# Substitutions in a Minibinder Against a Lipoprotein

## The starting design

The starting design is a helical minibinder of 64 residues, modelled against a lipoprotein. The target sequence may represent only one domain of that protein.

Target sequence: MKRLSLALALLASPALAQDFSAGSTAKPWNLYAEQPAFFEAKVVDLLCELTGDCPADCGAGKRQLGLLRSADNVMVLPLKNGQPVFSGAAADLAPYCGQTVEVDGLLIDDPDLGAKHVYQVQKIRLPGSEWETANRFTKVWEEENPEATGKGPWFRRDPRVLDHIEDRGYLGLGLEVDEAFIKEWF

Starting binder: KLSKEMKKDLLDMFAAWFVKHGITDEELKKYLTDEIVKKAKKDPKVLEKPEFHIQTALVEYLSQ

Modelled complex:
Amino acid sequence: MKRLSLALALLASPALAQDFSAGSTAKPWNLYAEQPAFFEAKVVDLLCELTGDCPADCGAGKRQLGLLRSADNVMVLPLKNGQPVFSGAAADLAPYCGQTVEVDGLLIDDPDLGAKHVYQVQKIRLPGSEWETANRFTKVWEEENPEATGKGPWFRRDPRVLDHIEDRGYLGLGLEVDEAFIKEWF
Amino acid sequence: KLSKEMKKDLLDMFAAWFVKHGITDEELKKYLTDEIVKKAKKDPKVLEKPEFHIQTALVEYLSQ
Repeated sequence: MKRLSLALALLASPALAQDFSAGSTAKPWNLYAEQPAFFEAKVVDLLCELTGDCPADCGAGKRQLGLLRSADNVMVLPLKNGQPVFSGAAADLAPYCGQTVEVDGLLIDDPDLGAKHVYQVQKIRLPGSEWETANRFTKVWEEENPEATGKGPWFRRDPRVLDHIEDRGYLGLGLEVDEAFIKEWF
Repeated sequence: KLSKEMKKDLLDMFAAWFVKHGITDEELKKYLTDEIVKKAKKDPKVLEKPEFHIQTALVEYLSQ
């Protein structure tokens, strides 16, 4: 048996053929077209990528974060529990700003819902460390906003969001510009 | 045509998303808002999970 055949097999790139479901222990949601996925990724500040404004702490939980997957450089956007896109990312990922982590969760590719590059992150760790649960956004939000009582989802009770709507309009373009844009839209 | 409740849901979501994640760039706000509203007018199922459509639009914007 010649070793050249074995060496050639070892040179095959696992990144191009990698099945992210291998090694995953993600719990199924059973709500969408989902696949369990375990992978290595860098935690990145999405606004830094979009605008070049790159604070050292990724905005300290105030920014949309992304996971730049090491195997193929695909950017996936974390979410929690089907709430607005950003609701699960900041609290659980911000401590890992700019670092390479391992994550486990569900990749969602659901064309009927327009979901592409969506990742329901369930747990996160530095390589070699213990797993941490990555689903604490609502709990952290409630601790930070004890006066925001009432019914409904967090974003209808968030005082910063409500103040922003009052001062700048829903889109934040200024009340008159927002109103004109919304009127044209609808 | 979007119902009054659907309009309110989308507007609440956009306000929360822009504020929570520090999105201040007016061109990006307009792009994201316009994409989601256009999709929702064509297919009301967009409103079941509009956040998925926003994430996809954002990744596509980044890819340009």

Binder helix 1 lies along target residues Phe86, Phe155, Val161 and Tyr170, and its Asp9 and Asp12 form salt bridges with target Arg156. Helix 2 runs beside target Leu171, Leu173 and Phe181. Helix 4 sets Phe52 among target Tyr32, Leu79, Leu113, Ala115 and Val118, then continues toward target Leu50.

Every outcome here rests on scoring the interface of a predicted structure, so both structures and outcomes are computed rather than measured. Each variant carries one substitution in the binder and is compared with the parent, the best design up to that point.

## Trp17 to Phe

Replacing Trp17 in helix 1 with Phe gives a variant that is inferior by the score. The tryptophan rests against target Phe86, but the variant cannot be placed reliably on the target, leaving no contacts to explain the loss. The parent is kept.

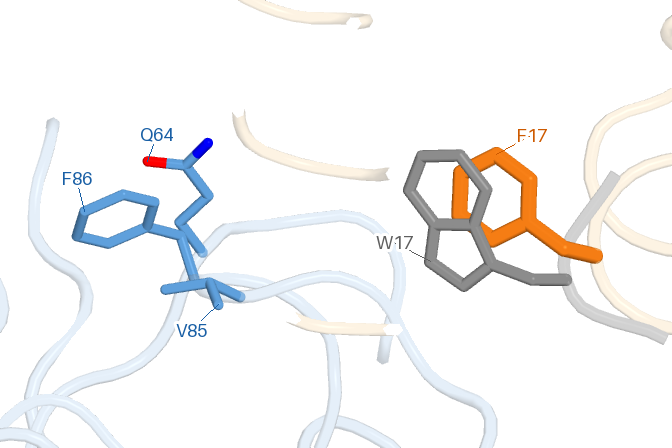
Binder Trp17 to Phe, with the old side chain in gray, the new one in orange, and target Gln64, Val85 and Phe86 in blue. Each close-up shows one of several predicted models, with close polar atoms joined by dashes; only those that persist from model to model count as bonds in the text.

## Ile23 to His

The substitution of Ile23 to His, in the loop after helix 1, is also inferior by the score. Isoleucine makes a hydrophobic contact with target Leu47. A polar imidazole may suit that leucine less well, although the variant's position is too uncertain to confirm this.

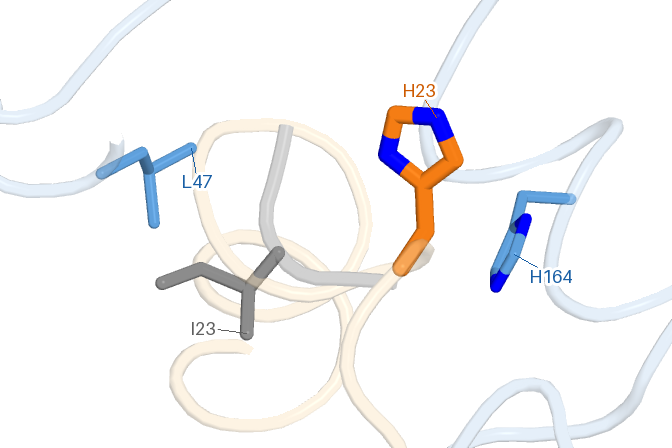
Ile23 to His, overlaid on the parent's pose, with target Leu47 and His164.

## Phe18 to His

By the score, Phe18 to His in helix 1 is inferior to the parent. The phenyl ring lies against target Leu171, and the variant has no dependable pose. Histidine retains a ring but adds polar nitrogens, which plausibly fit this nonpolar contact poorly.

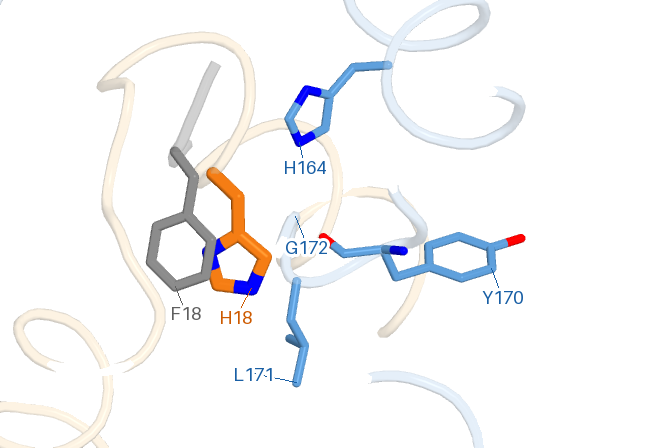
Phe18 to His, superimposed on the parent's pose, with target His164, Tyr170 and Leu171.

## Lys29 to Phe

Changing Lys29 to Phe in helix 2 yields an inferior score. The lysine donates a hydrogen bond to the backbone of target Leu171, which a phenyl ring cannot do. That may account for the loss, but the prediction leaves the variant's placement unresolved.

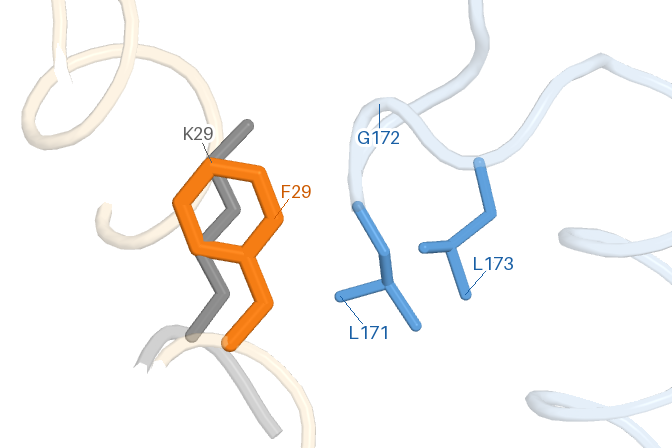
Lys29 to Phe beside target Leu171, Gly172 and Leu173.

## Lys7 to Tyr

The variant with Lys7 to Tyr, early in helix 1, is inferior by the score, and the starting design remains the parent. Lys7 leans against target Phe186. Tyrosine could in principle pair with that ring, but no trustworthy pose emerges and the cause of the loss is unclear.

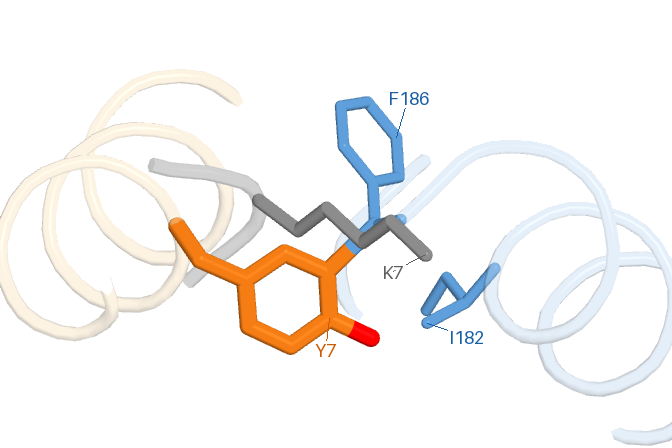
Lys7 to Tyr near target Ile182 and Phe186.

## His21 to Ser

His21 to Ser, at the end of helix 1, is far superior by the score. Histidine presses against target Arg63, Gln64 and Phe86 and hydrogen-bonds to the backbones of the latter two. Serine makes only a backbone-to-backbone hydrogen bond with Gln64. Elsewhere, binder Glu51 loses contact with target Pro84, and binder Leu62 with target Leu46.

A design can therefore improve while losing contacts. One inference is that histidine crowds this site, whereas a small side chain lets the helix settle more comfortably. The Ser21 variant becomes the parent.

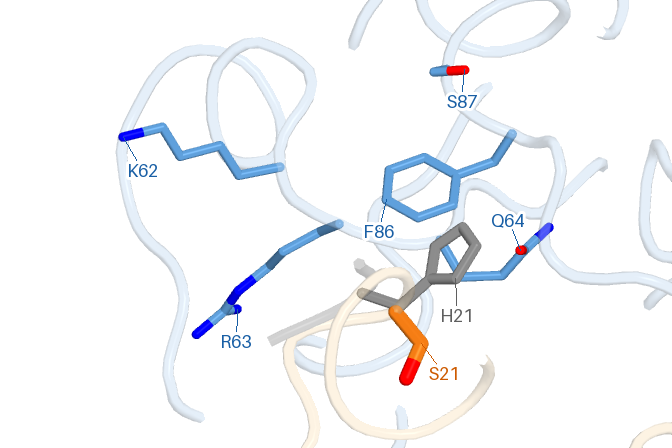
His21 to Ser with target Arg63, Gln64 and Phe86.

## Phe14 to His

Against the new parent, Phe14 to His in helix 1 is inferior by the score. Either ring touches target Leu171, and the variant even adds contacts from binder Asp12, Met13 and Trp17 to target Phe155, Pro84 and Val85, respectively. These gains do not explain the loss, which may reflect the cost of placing a polar ring against leucine.

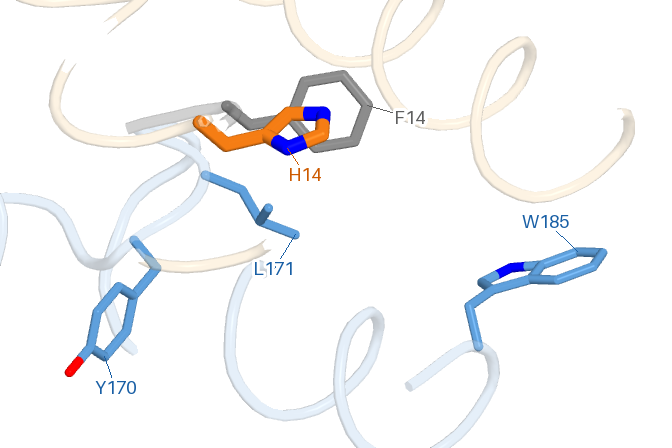
Phe14 to His among target Tyr170, Leu171 and Trp185.

## Gly22 to Tyr

A far inferior score follows from Gly22 to Tyr, just beyond helix 1. The glycine only grazes target Leu47 and Lys62, and the variant finds no reliable placement. Glycine needs little room and permits backbone angles that other residues resist, so either property could matter in this loop.

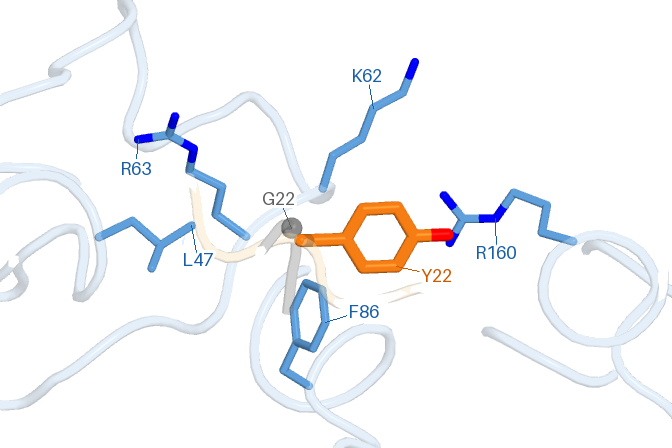
Gly22 to Tyr, overlaid on the parent's pose, with target Leu47, Lys62 and Arg63.

## Leu62 to Ile

Leu62 to Ile, near the end of helix 4, proves inferior by the score. Leucine contacts target Leu50, while isoleucine reaches both Leu50 and Leu46, and binder Lys49 gains a contact with target Leu113. The contacts offer no clear reason for the decline. Isoleucine branches close to the backbone and may suit the helix less well.

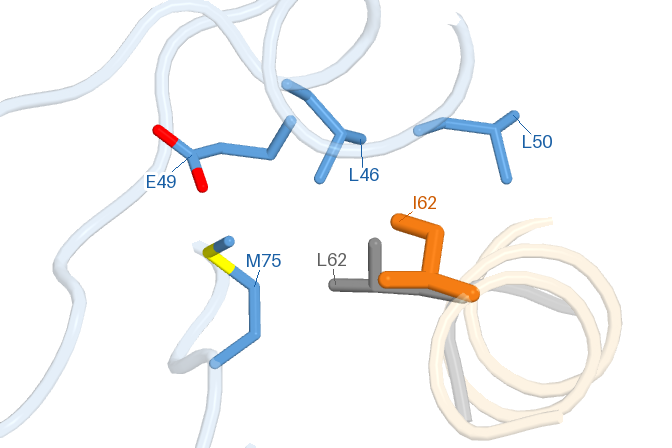
Leu62 to Ile with target Leu46, Leu50 and Met75.

## Lys20 to Asp

Reversing a charge in helix 1, Lys20 to Asp, leaves the score essentially unchanged. Lysine lies against target Phe86, Trp154 and Val161 and forms a salt bridge with Asp158, but sits near the positive Arg160. Aspartate pairs with target Arg160 instead, keeps the Phe86 contact and hydrogen-bonds to target Ser87. The gains and losses appear to cancel, and Lys20 stays.

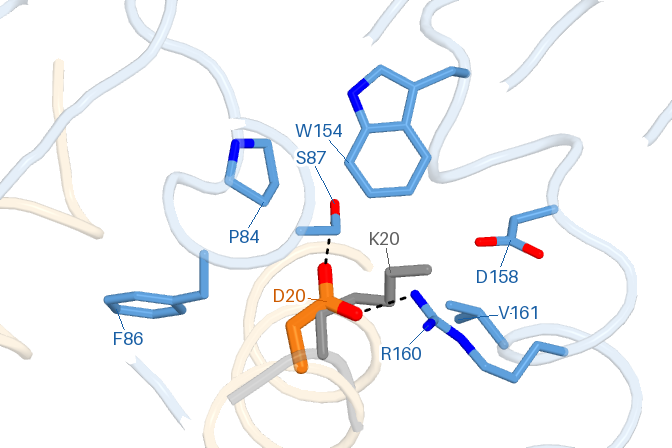
Lys20 to Asp with target Phe86, Ser87, Trp154, Asp158 and Arg160.

## Gly22 to Lys

The loop substitution Gly22 to Lys is far inferior by the score. Glycine's slight contact with target Leu47 and Lys62 again gives way to an uncertain pose. Since an aromatic and a flexible charged side chain both fare badly, the likely cause is the loss of glycine itself.

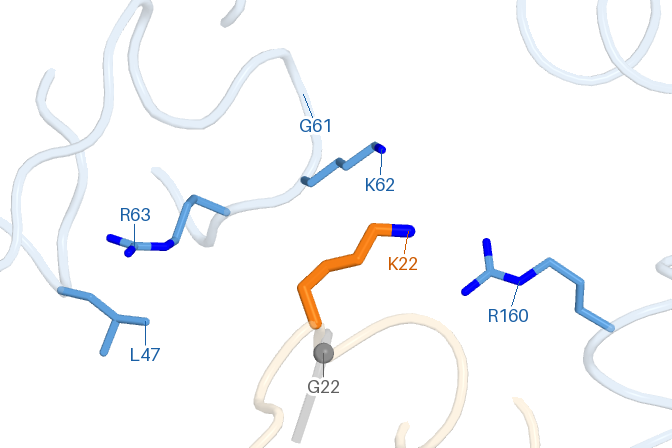
Gly22 to Lys near target Leu47, Lys62, Arg63 and Arg160.

## Lys30 to Tyr

With Lys30 to Tyr in helix 2, the variant is far inferior by the score. In the parent, this lysine merely brushes target Phe181, and the variant cannot be positioned with confidence. So faint a contact does not explain so large a loss.

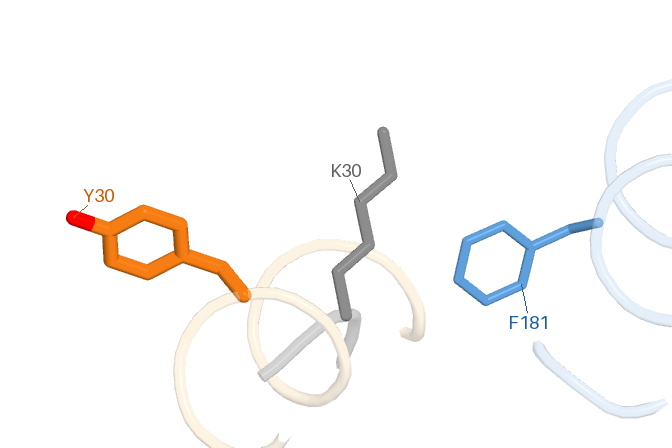
Lys30 to Tyr, superimposed on the parent's pose, with target Phe181.

## Val59 to Ile

Val59 to Ile in helix 4 is about level with the parent by the score. Both side chains rest on Leu77, in a strand of the target. The extra carbon seems to be tolerated without finding a new partner, and Val59 is retained.

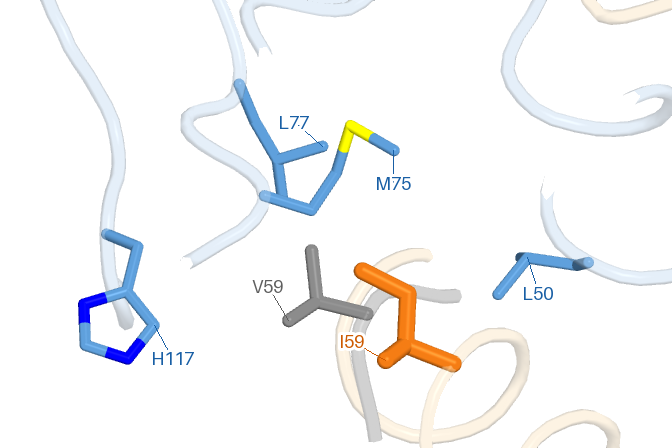
Val59 to Ile with target Leu50, Met75, Leu77 and His117.

## Ser21 to Glu

Changing Ser21 to Glu at the end of helix 1 makes the design inferior by the score. In place of serine's backbone bond to target Gln64, glutamate lies against Gln64 and Phe86 and hydrogen-bonds to both backbones. Binder Gly22 gains a backbone bond to target Lys62, while binder Ile23 loses target Leu47.

This arrangement resembles that of His21, supporting the inference that a larger side chain is a burden here even when it forms hydrogen bonds. Ser21 stays.

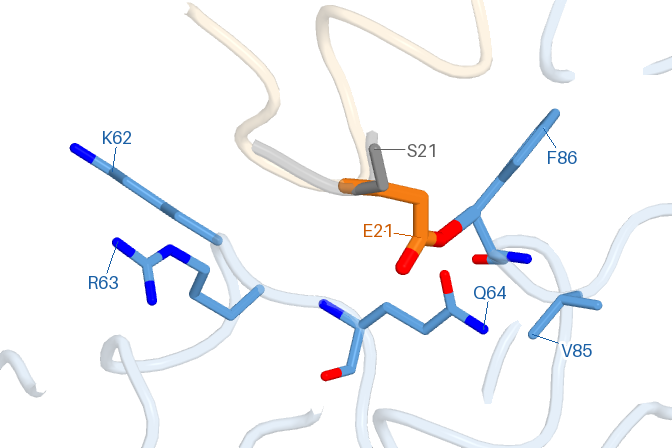
Ser21 to Glu with target Lys62, Gln64 and Phe86.

## Trp17 to Phe in the Ser21 parent

Made in the parent carrying Ser21, Trp17 to Phe is superior by the score and is carried forward. Here the tryptophan only skims target Gln64, whereas phenylalanine sits against target Phe86. Binder Lys20 adds packing against target Asp158, and binder Glu51 regains target Pro84.

The same substitution is inferior in the starting design, which differs from this parent only at position 21. Positions 17 and 21 lie one helical turn apart, and His21 also contacts target Phe86. Serine may leave room for an aromatic pairing that histidine hinders.

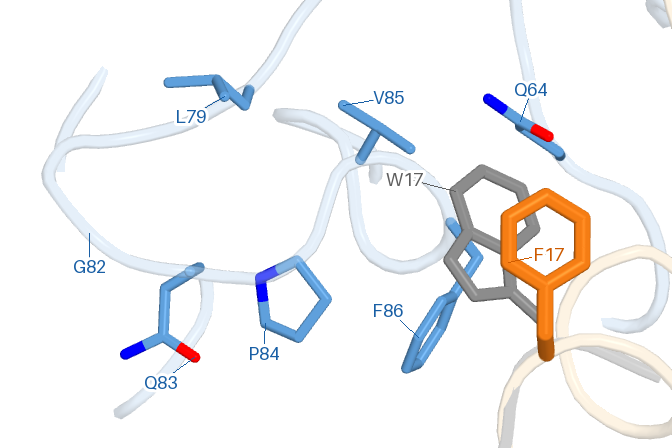
Trp17 to Phe with target Gln64, Pro84, Val85 and Phe86.

## His53 to Asn

His53 to Asn in helix 4 is far inferior by the score. Both residues hydrogen-bond to the backbone of target Leu113, but only histidine also packs against Leu113 and Gly114. Farther away, binder Ala16 loses target Phe86 and Val161, and binder Lys20 loses its packing against target Asp158. The hydrogen bond alone appears insufficient, and the ring may help seat the whole binder.

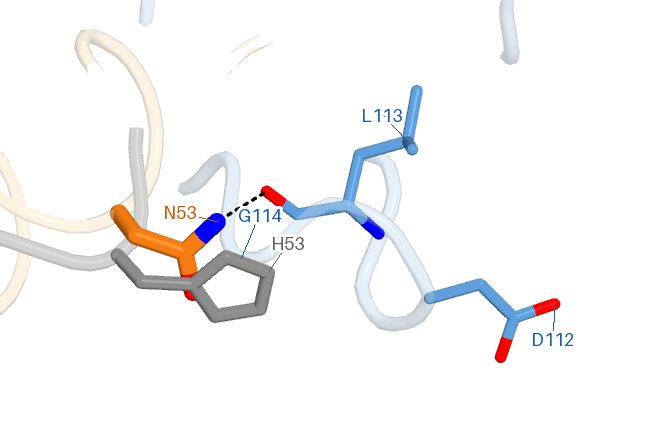
His53 to Asn beside target Asp112, Leu113 and Gly114.

## Leu62 to Trp

Enlarging Leu62 to Trp in helix 4 produces a far inferior score. Leucine touches target Leu50 and Thr51, while tryptophan spans Leu46, Leu50 and Met75. Binder Met13 shifts from target Phe86 to Pro84, and binder Thr56 and Leu58 gain contacts with target Lys116 and Leu46, respectively. However, binder Phe52 loses target Val85 and Gly114.

The bulky indole may displace the helix at the expense of Phe52. Together with the isoleucine result, this suggests that shape matters here beyond simple hydrophobicity.

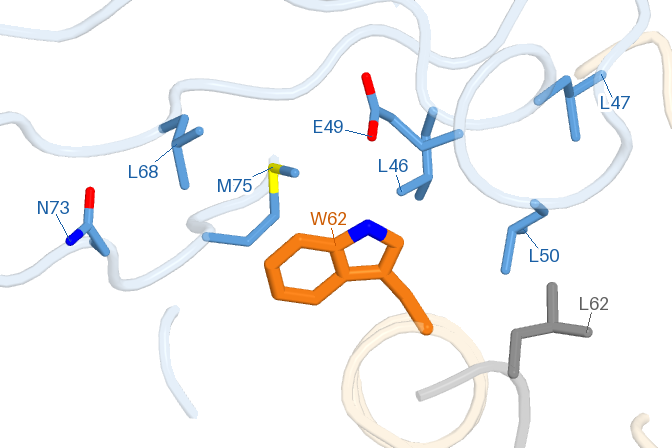
Leu62 to Trp with target Leu46, Leu50 and Met75.

## Asp34 to Lys

Asp34 to Lys in helix 2 is superior by the score, and the substitution is kept. Aspartate touches target Trp185, while lysine lies against both Phe181 and Trp185. Its longer hydrocarbon chain and positive charge probably suit these aromatic rings better than a carboxylate does.

Binder Phe14 and Thr33 also gain contact with target Phe186. Against this, binder Lys8 approaches the like-charged target Arg156, and binder Lys20 and Val37 lose packing against target Asp158 and Trp185, respectively.

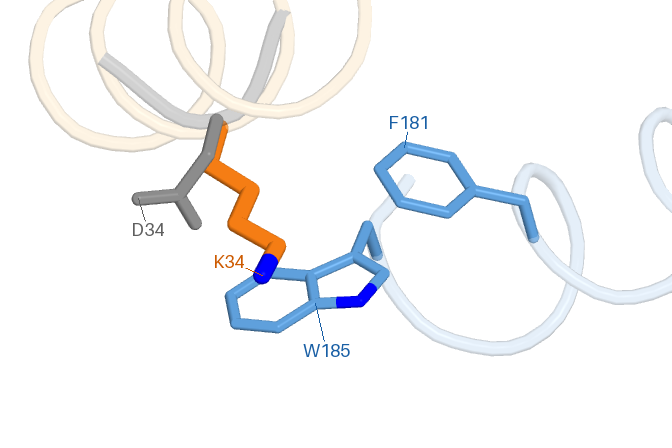
Asp34 to Lys with target Phe181 and Trp185.

## The final design

The best design combines His21 to Ser, Trp17 to Phe and Asp34 to Lys. It is far superior to the start by the score, and its interface is predicted with confidence.

Final binder: KLSKEMKKDLLDMFAAFFVKSGITDEELKKYLTKEIVKKAKKDPKVLEKPEFHIQTALVEYLSQ

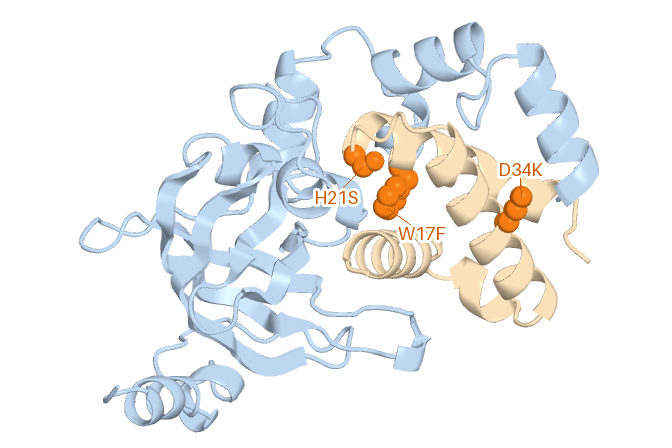
The final complex, with the target in pale blue, the binder in pale orange, and side chains that differ from the start as orange spheres.

## What this target wants from a binder

Along helix 1, the predictions favor a nonpolar face, with binder Phe14 and Phe18 against target Leu171 and binder Phe17 against target Phe86, provided position 21 is the small serine. Glycine is preferred at 22 and isoleucine at 23. Binder Asp9 and Asp12 pair with target Arg156 in the model, though neither is tested by substitution.

In helix 2, the predictions favor Lys34 against target Phe181 and Trp185. In helix 4, the untested Phe52 occupies a broad hydrophobic patch, while position 53 does better with a ring that both packs and hydrogen-bonds, and position 62 does best with leucine. There is latitude for Lys or Asp at binder position 20, and for Val or Ile at 59.

The predictions disfavor histidine at binder positions 14, 18 and 23, larger side chains at 21 and 22, and isoleucine or tryptophan at 62. They also disfavor the aromatic replacements tried for Lys7, Lys29 and Lys30. Each preference belongs to the parent in which it is tested, and a change at a neighboring position can reverse it.